# Refining an antibody against a CopG family transcriptional regulator

The target, a bacterial CopG family transcriptional regulator or possibly one domain of it: MTTSVNTTKVYDEIIEFIAAGTTPQSVIDFKLSDAAKDRLEDLVYRAKTEGLTGSDQRELDHFLTLEHIMLLAKVKARQYISAE

The starting antibody Fv: VH: EVQLVQSGAEVKKPGSSVKVSCKASGGSFSDYFASWVRQAPGQGLEWMGGIIPELDVTNYAQKFQGRVTITADESTSTAYMELSSLRSEDTAVYYCARRPSIYMPFSPESWGQGTLVTVSS VL: NFMLTQPHSVSESPGKTVTISCTRSSGIDDEYNVYWYQQRPGSAPTTVIYRFGLTPSGVPDRFSGSIDSSSNSASLTISGLKTEDEADYYCQSFTITLFISVFGGGTKLTVL

A model of the two together, with the target as the first chain:
Amino acid sequence: MTTSVNTTKVYDEIIEFIAAGTTPQSVIDFKLSDAAKDRLEDLVYRAKTEGLTGSDQRELDHFLTLEHIMLLAKVKARQYISAE
Amino acid sequence: EVQLVQSGAEVKKPGSSVKVSCKASGGSFSDYFASWVRQAPGQGLEWMGGIIPELDVTNYAQKFQGRVTITADESTSTAYMELSSLRSEDTAVYYCARRPSIYMPFSPESWGQGTLVTVSS
Amino acid sequence: NFMLTQPHSVSESPGKTVTISCTRSSGIDDEYNVYWYQQRPGSAPTTVIYRFGLTPSGVPDRFSGSIDSSSNSASLTISGLKTEDEADYYCQSFTITLFISVFGGGTKLTVL
């Protein structure tokens, strides 16, 4: 029997944001919801104290990659606004 | 772990320039933010500016705009800070720091050992 | 640009709890952008609180950080205070989108 592990991932909001289309200002202003922040803090805490395995480790790894991309995108978005 | 080793102490005259180096051993600056922070005798920490080498983007604190230049050389894993038009109030210990990577949430920021720059006539 | 204001000094007895405040002149954007550093005389700063309010290896869990957005402030709390905690403490906040960082003025902690 196939089980769904988790239908909401901490990075889902980033994926939906990108997929819906963006502007430089929207990229600069993007923030995770409080619920996503709470999930992230839980993952980071457990990774530090007991280690993560399986889908939780993959979720954290994927989020960290996407967050890095978003960081770079925010820096570039500022340059586009300044060039206008 | 990554160690940041800075160039040695310098004594400079007013009006001259100084260039401090910061070499990362066991790592690089390409995946990190690199910053320069100074501390005058008996004073607090003061952020001077930083660089994101991957994007070739720099920014400086307003106080230092026009006098400071921060660069990075990825082939040597070295960051540089050059401060021009030196004055006596620029006498301070200059630190480089590598900001924690978001890819390594348990990797705290690394600080160089500091470089004393003394500006006197 | 913004400023960070810290009390110039605080003191407390061993075994007690001390809280060091860090107030930003304009709103704190994200709790993930406030860091705390400890500096003993003659030494480079060391990180005691970094991203997500975590403590580095070697920093006791009695050190904790928090943010109160309603008061534009962050706090470093040290419980079970020890004489070795006597040092200068600096907060730092930065705005990634503007690539600007600011340090607080520092707080001298005396353990009496």

Antibody residues carry H: for the heavy chain or L: for the light chain, and target residues have no prefix. Numbering is sequential along each chain shown.

The site is mostly helical. CDR-H2 covers the hydrophobic L72 and V75, while CDR-H3 lies against L64, T65, E67 and H68. CDR-L2 reaches L40, V44 and K48 and forms a salt bridge with E67. CDR-L1 meets K31 and K37, and CDR-L3 touches I28, L71 and K74.

All structures and outcomes here are computed predictions, untested by experiment. Each candidate is built on and compared with the incumbent, the best design so far.

## The heavy chain along L64 to Q79

H:F33L + H:L55I + L:L98S ranks about level with the starting design. The leucine loses the phenylalanine's contact with L71, the isoleucine still covers L72, V75 and K76, and L:98 only grazes R78 either way. The antibody shifts and sheds some other packing, at no evident net cost.

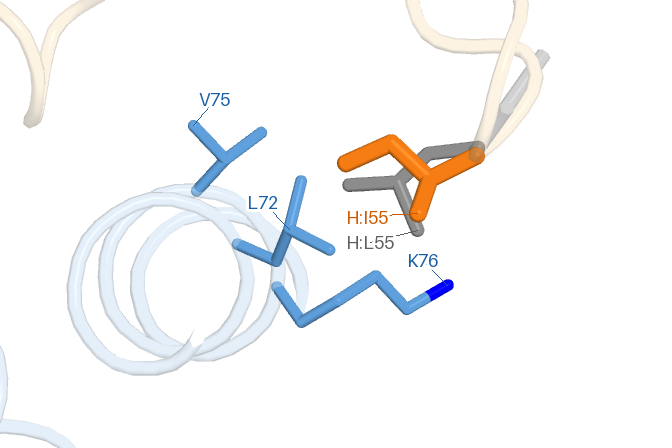
H:L55I beside L72, V75 and K76, with the old side chain in gray, the new in orange and target residues in blue. Each close-up shows one of several predicted models, with close polar atoms joined by dashes; only those that persist from model to model count as bonds in the text.

H:F33N + H:E54Y + L:R51H leaves computed binding about the same. The L71 contact, the hydrogen bond to H68 and the salt bridge to E67 all go. In a shifted pose, the tyrosine rests on L72, L:E31 pairs with K37, and L:F52 reaches F63 and L64, which may offset the losses.

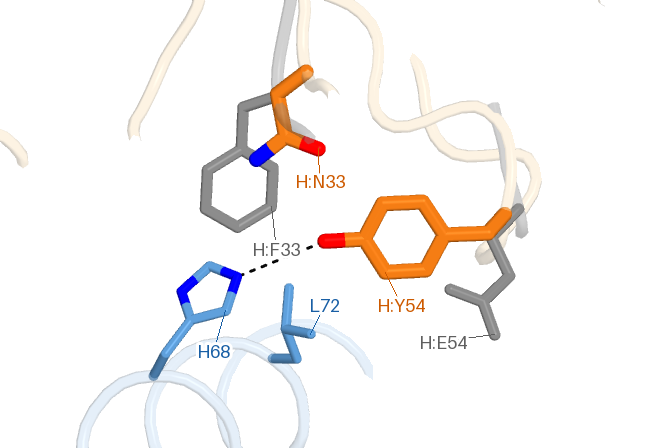
H:E54Y and H:F33N near H68 and L72, with the old binder overlaid on the new pose.

With H:V57T + H:I102V + L:D29I, the ranking hardly moves. Threonine exchanges packing against V75 for a hydrogen bond to Q79, and valine keeps H68 while trading E67 for L64. The backbone hydrogen bond between L:29 and K31 disappears, and the L:E31 salt bridge to K37 forms.

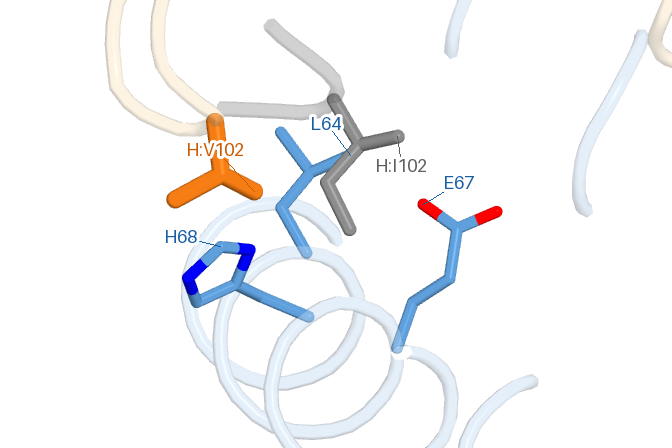
H:I102V with L64, E67 and H68.

H:F33Y is an equally good predicted binder. Tyrosine makes no lasting target contact, and L:Y32 leaves K37. Leucine, asparagine and tyrosine have all given up L71, so this contact from H:33 appears dispensable.

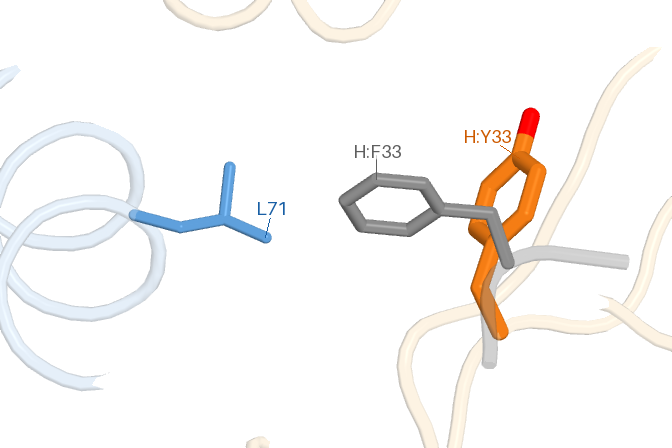
H:F33Y beside L71.

H:L55V makes little difference to computed binding. The shorter valine keeps L72 but no longer reaches V75 or K76, suggesting that the starting design depends little on leucine's extra length.

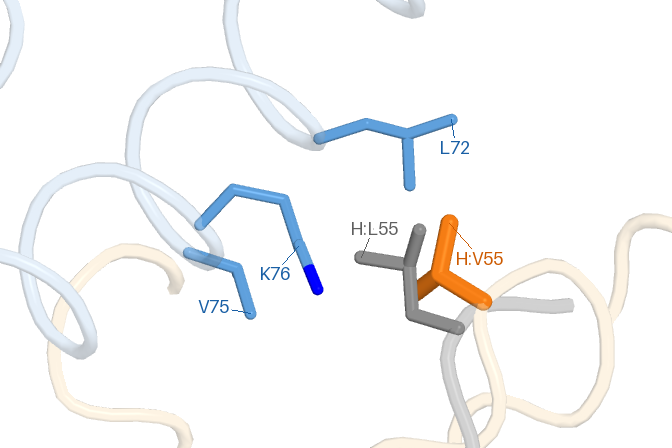
H:L55V with L72, V75 and K76.

## The light chain along K37 to K48

L:Y32Q ranks alongside the incumbent. The tyrosine lies against K37, whereas glutamine only brushes E41, so the ring's packing seems to contribute little.

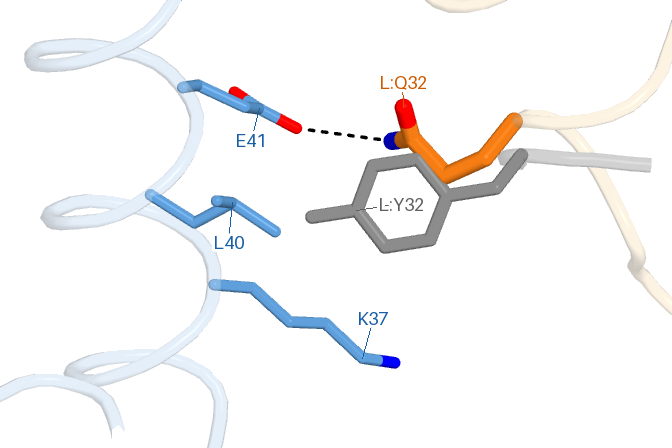
L:Y32Q near K37, L40 and E41.

L:R51T + L:F52L + L:L54Y is neither a better nor a poorer predicted binder. Threonine loses the E67 salt bridge, leucine keeps L40 but drops V44, and tyrosine preserves the contacts with V44 and K48. The pose shifts, and new polar contacts with K37 and R78 may compensate. The starting design remains the incumbent.

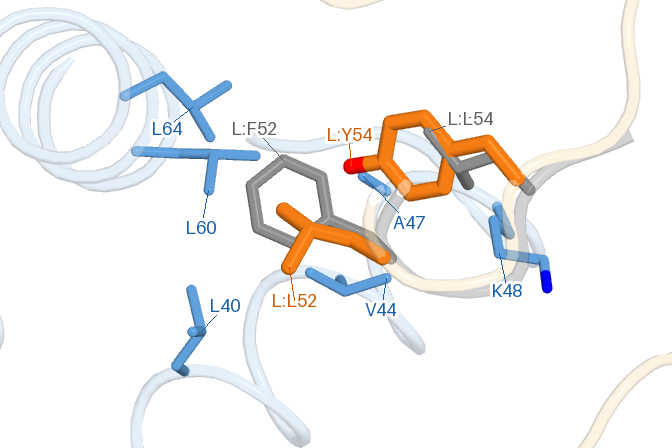
L:L54Y and L:F52L near L40, V44 and K48, with the old binder overlaid on the new pose.

## The CDR3 loops at H68 and R78

H:I102T + H:Y103V + L:T97D sends computed binding sharply up and becomes the incumbent. Where isoleucine only packed against E67 and H68, H:T102 keeps E67 and hydrogen-bonds to the backbone of L64 and H68. Threonine is branched like isoleucine but offers a hydroxyl. The smaller H:V103 retains just T65, while L:D97 keeps I28, leaves K74 and sets its negative charge against R78 in a salt bridge.

Elsewhere, H:S101 bonds to H68, L:E31 pairs with K37 and L:Y32 bonds to the K37 backbone, though L:I96 leaves L71. The new polar contacts plausibly explain the gain, but no single substitution can take the credit. All three are carried forward.

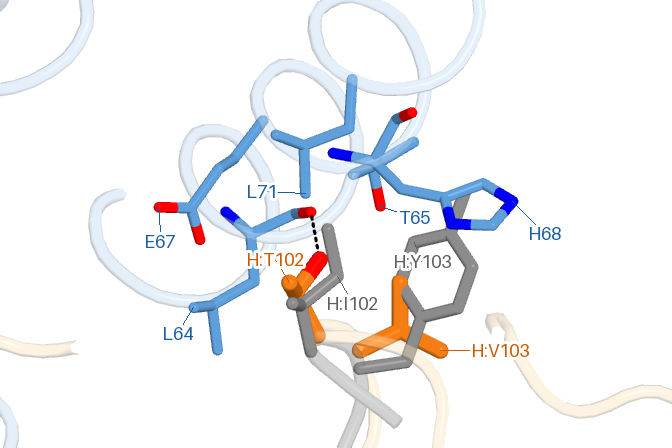
H:I102T and H:Y103V with L64, T65, E67, H68 and L71.

## The flanks around V75 and V44

H:V57I ranks far lower than this new incumbent. The larger side chain keeps V75 and adds Q79, and other residues gain packing on H68 and L71. However, the H:S101 bond to H68 and the L:E31 salt bridge are lost. Extra packing seems a poor exchange for these polar contacts.

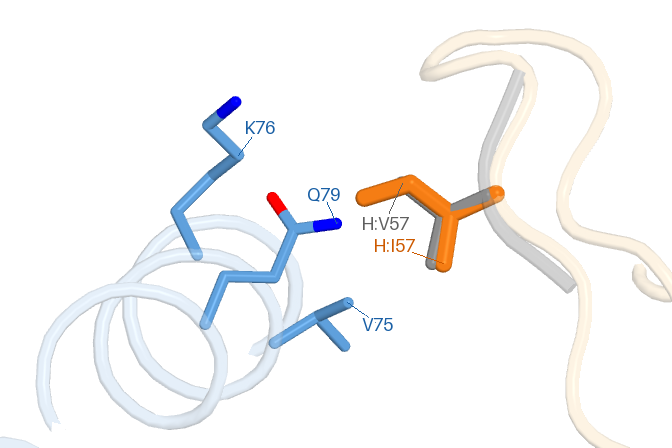
H:V57I beside V75, K76 and Q79.

With L:L54Y alone, computed binding falls steeply. In the incumbent the leucine touches only K48, and tyrosine adds V44. Meanwhile H:F106 loses V44 and A47, and H:T102 loses its bond to L64, so the ring may crowd CDR-H3. The same substitution was part of a neutral combination earlier, a reminder that tolerance can depend on the surrounding sequence.

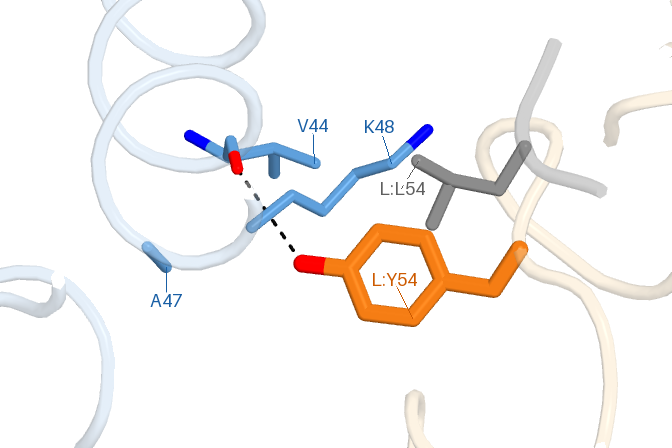
L:L54Y with V44, A47 and K48.

H:F106S + L:D97E + L:F99Q is a much poorer predicted binder. Serine gives up the ring's packing on V44, A47 and K48, and glutamine only skims V75, where L:F99 was seated. Glutamate preserves the charge at L:97 but lies against K74, abandoning I28 and the R78 salt bridge. H:T102 also loses its backbone bonds. Any of these changes could contribute.

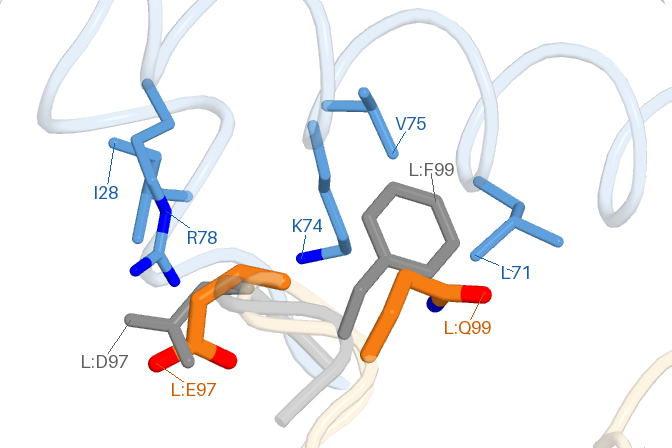
L:D97E and L:F99Q among I28, L71, K74, V75 and R78.

L:F52I drops far below the incumbent in rank. Phenylalanine spans L40 and V44, whereas isoleucine meets L40 and E41. The antibody shifts, breaking the bonds from H:S101 to H68 and from H:T102 to L64. The ring may help hold the pose that these bonds require.

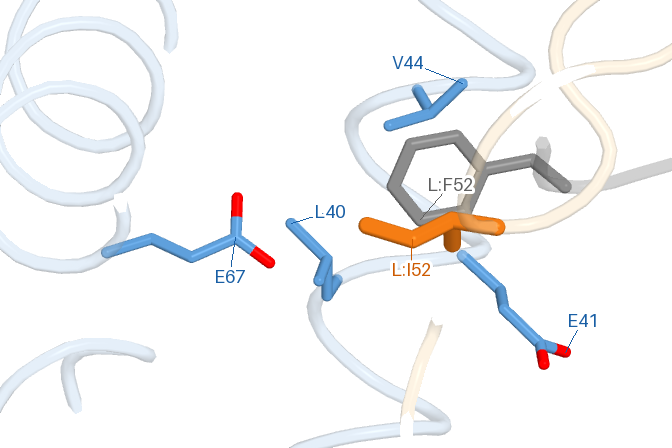
L:F52I with L40, E41, V44 and E67.

Computed binding also goes far down with L:F52L. Leucine holds L40 without V44, H:T102 loses its L64 bond and E67 contact, and L:Y32 loses its bond to K37. Although tolerated in an earlier combination, an aliphatic side chain apparently cannot replace the ring in this incumbent.

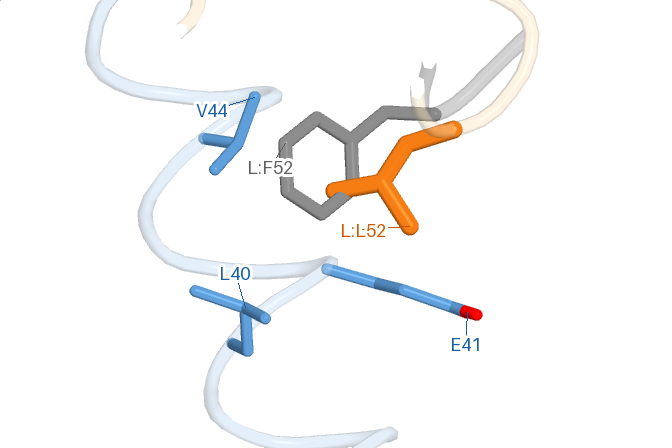
L:F52L beside L40, E41 and V44.

H:Y32F + L:F52I + L:L98R ranks much lower. Without its hydroxyl, H:32 no longer rests on L71 and L72. The isoleucine scarcely reaches E41, and arginine puts a positive charge beside R78. H:T102 again loses its backbone bonds. Charge repulsion may hurt, but L:F52I is damaging alone, so the cost of the other substitutions is unknown.

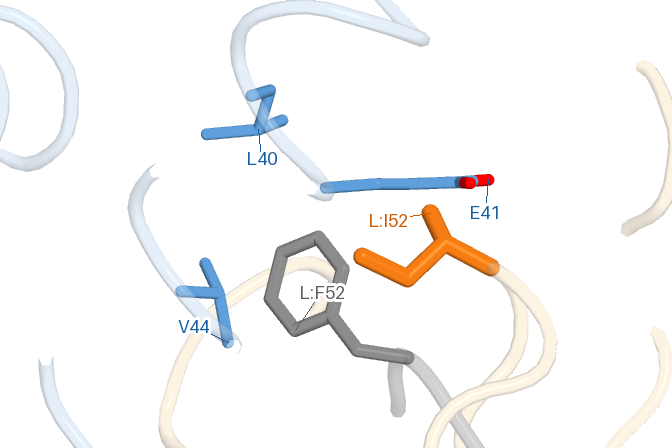
L:F52I in this combination, with L40, E41 and V44.

H:I52L yields a far poorer predicted binder. Both isomers touch V75, so the local contacts do not explain the result. Farther away, H:V103 gains H68 and H:T102 loses its bond to L64, which hints at an indirect effect on CDR-H3.

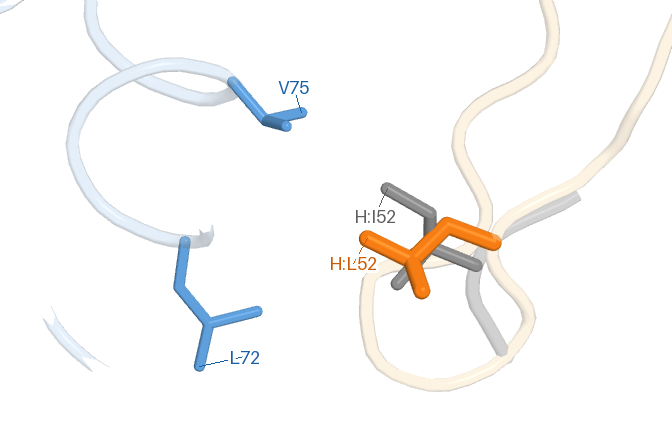
H:I52L near L72 and V75.

## CDR-H3 between V44 and L64

H:P105L is a better predicted binder and is carried forward into the incumbent. Proline touches L64, while leucine spans both L64 and V44, plausibly filling the hydrophobic space between them. L:I96 regains L71, and L:D97 adds K74. The gain comes despite H:F106 leaving V44, H:V57 leaving V75 and L:Y32 losing its bond to K37.

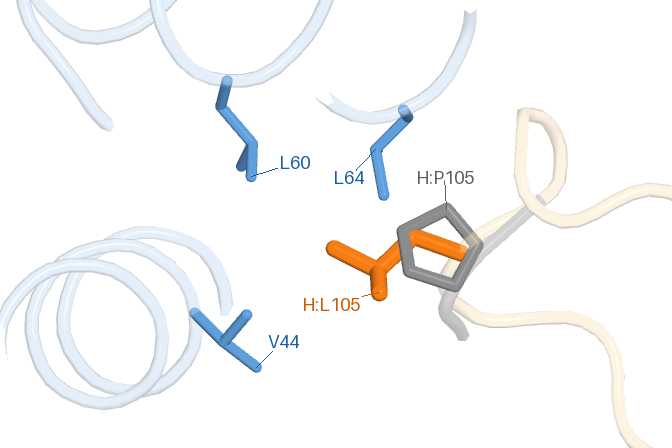
H:P105L with V44, L60 and L64.

## CDR-L1 and the heavy-chain loops

L:Y32F leaves computed binding essentially unchanged and is not kept. The tyrosine lies against K37 and E41, while phenylalanine finds no stable contact. As with glutamine earlier, little seems to depend on this position. L:D97 also loses packing on I28 and R78, while H:V57 returns to V75.

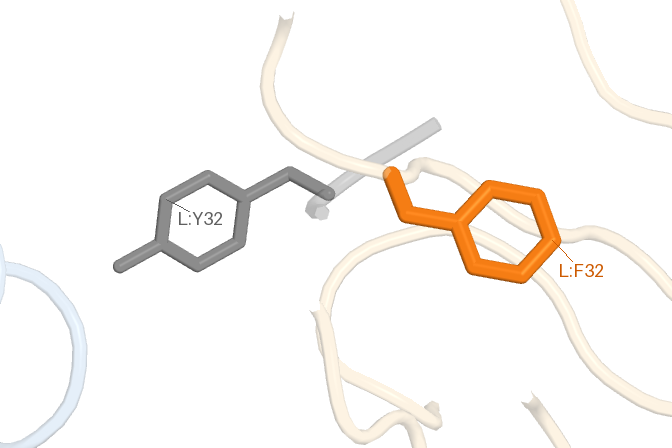
L:Y32F, with the old binder overlaid on the new pose and no target residue near enough to draw.

H:L55K + H:T102G + L:D29E ranks far lower. Lysine keeps only L72, glycine has no hydroxyl to bond to the backbone of L64 and H68, and glutamate loses K31. Similar losses at H:55 and L:29 were tolerated in the starting design, so suspicion falls on H:T102G. It is not tested alone, however, and a lysine near K76 could also be unfavorable.

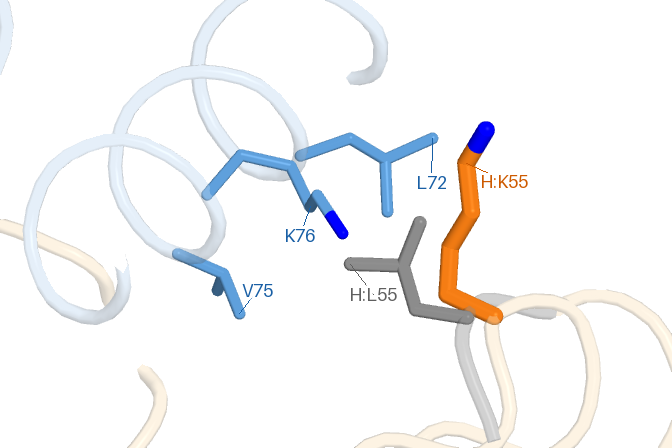
H:L55K beside L72, V75 and K76.

## The whole interface

The best design overall carries H:I102T + H:Y103V + H:P105L + L:T97D. It ranks far higher than the start, and its interface is predicted with confidence.

Its sequence: VH: EVQLVQSGAEVKKPGSSVKVSCKASGGSFSDYFASWVRQAPGQGLEWMGGIIPELDVTNYAQKFQGRVTITADESTSTAYMELSSLRSEDTAVYYCARRPSTVMLFSPESWGQGTLVTVSS VL: NFMLTQPHSVSESPGKTVTISCTRSSGIDDEYNVYWYQQRPGSAPTTVIYRFGLTPSGVPDRFSGSIDSSSNSASLTISGLKTEDEADYYCQSFTIDLFISVFGGGTKLTVL

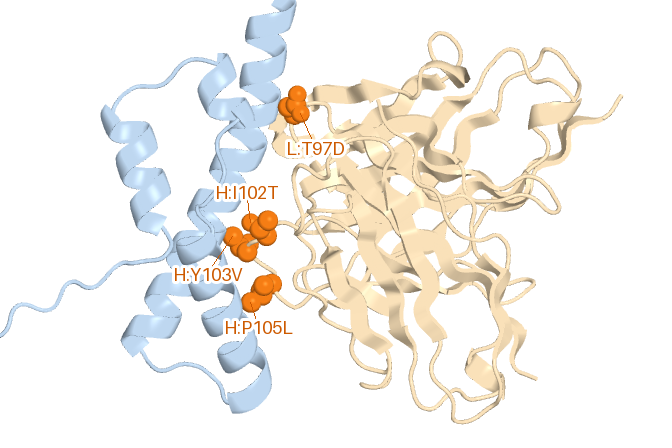
The final complex, with the target in pale blue, the binder in pale orange and side chains that differ from the start as orange spheres.

The predictions favor a small hydroxyl-bearing side chain at H:102, bonded to the target backbone at L64 and H68, with serine at H:101 and valine at H:103 alongside. The L64 bond is lost in most of the candidates that fall sharply. The predictions also favor leucine at H:105, bridging V44 and L64, and aspartate at L:97, facing R78. Of the retained substitutions, only H:P105L shows its benefit in isolation.

Around this center, the preferred side chains are phenylalanine at L:52 over L40 and V44, leucine at L:54, isoleucine at H:52 against V75, and valine at H:57. The rings of H:F106 and L:F99 look worth keeping, though that evidence comes from a combination. H:33 and L:32 appear permissive where tested, as does H:55 toward other aliphatic residues.

Once the central hydrogen bonds are in place, the predictions argue against extra bulk at H:57 or L:54, altered branching at H:52 and an aliphatic residue at L:52. Less certainly, they disfavor glycine at H:102, a longer acid at L:97 and positive charge beside R78. On this target, added packing appears to help computed binding only when it leaves the CDR-H3 hydrogen bonds intact.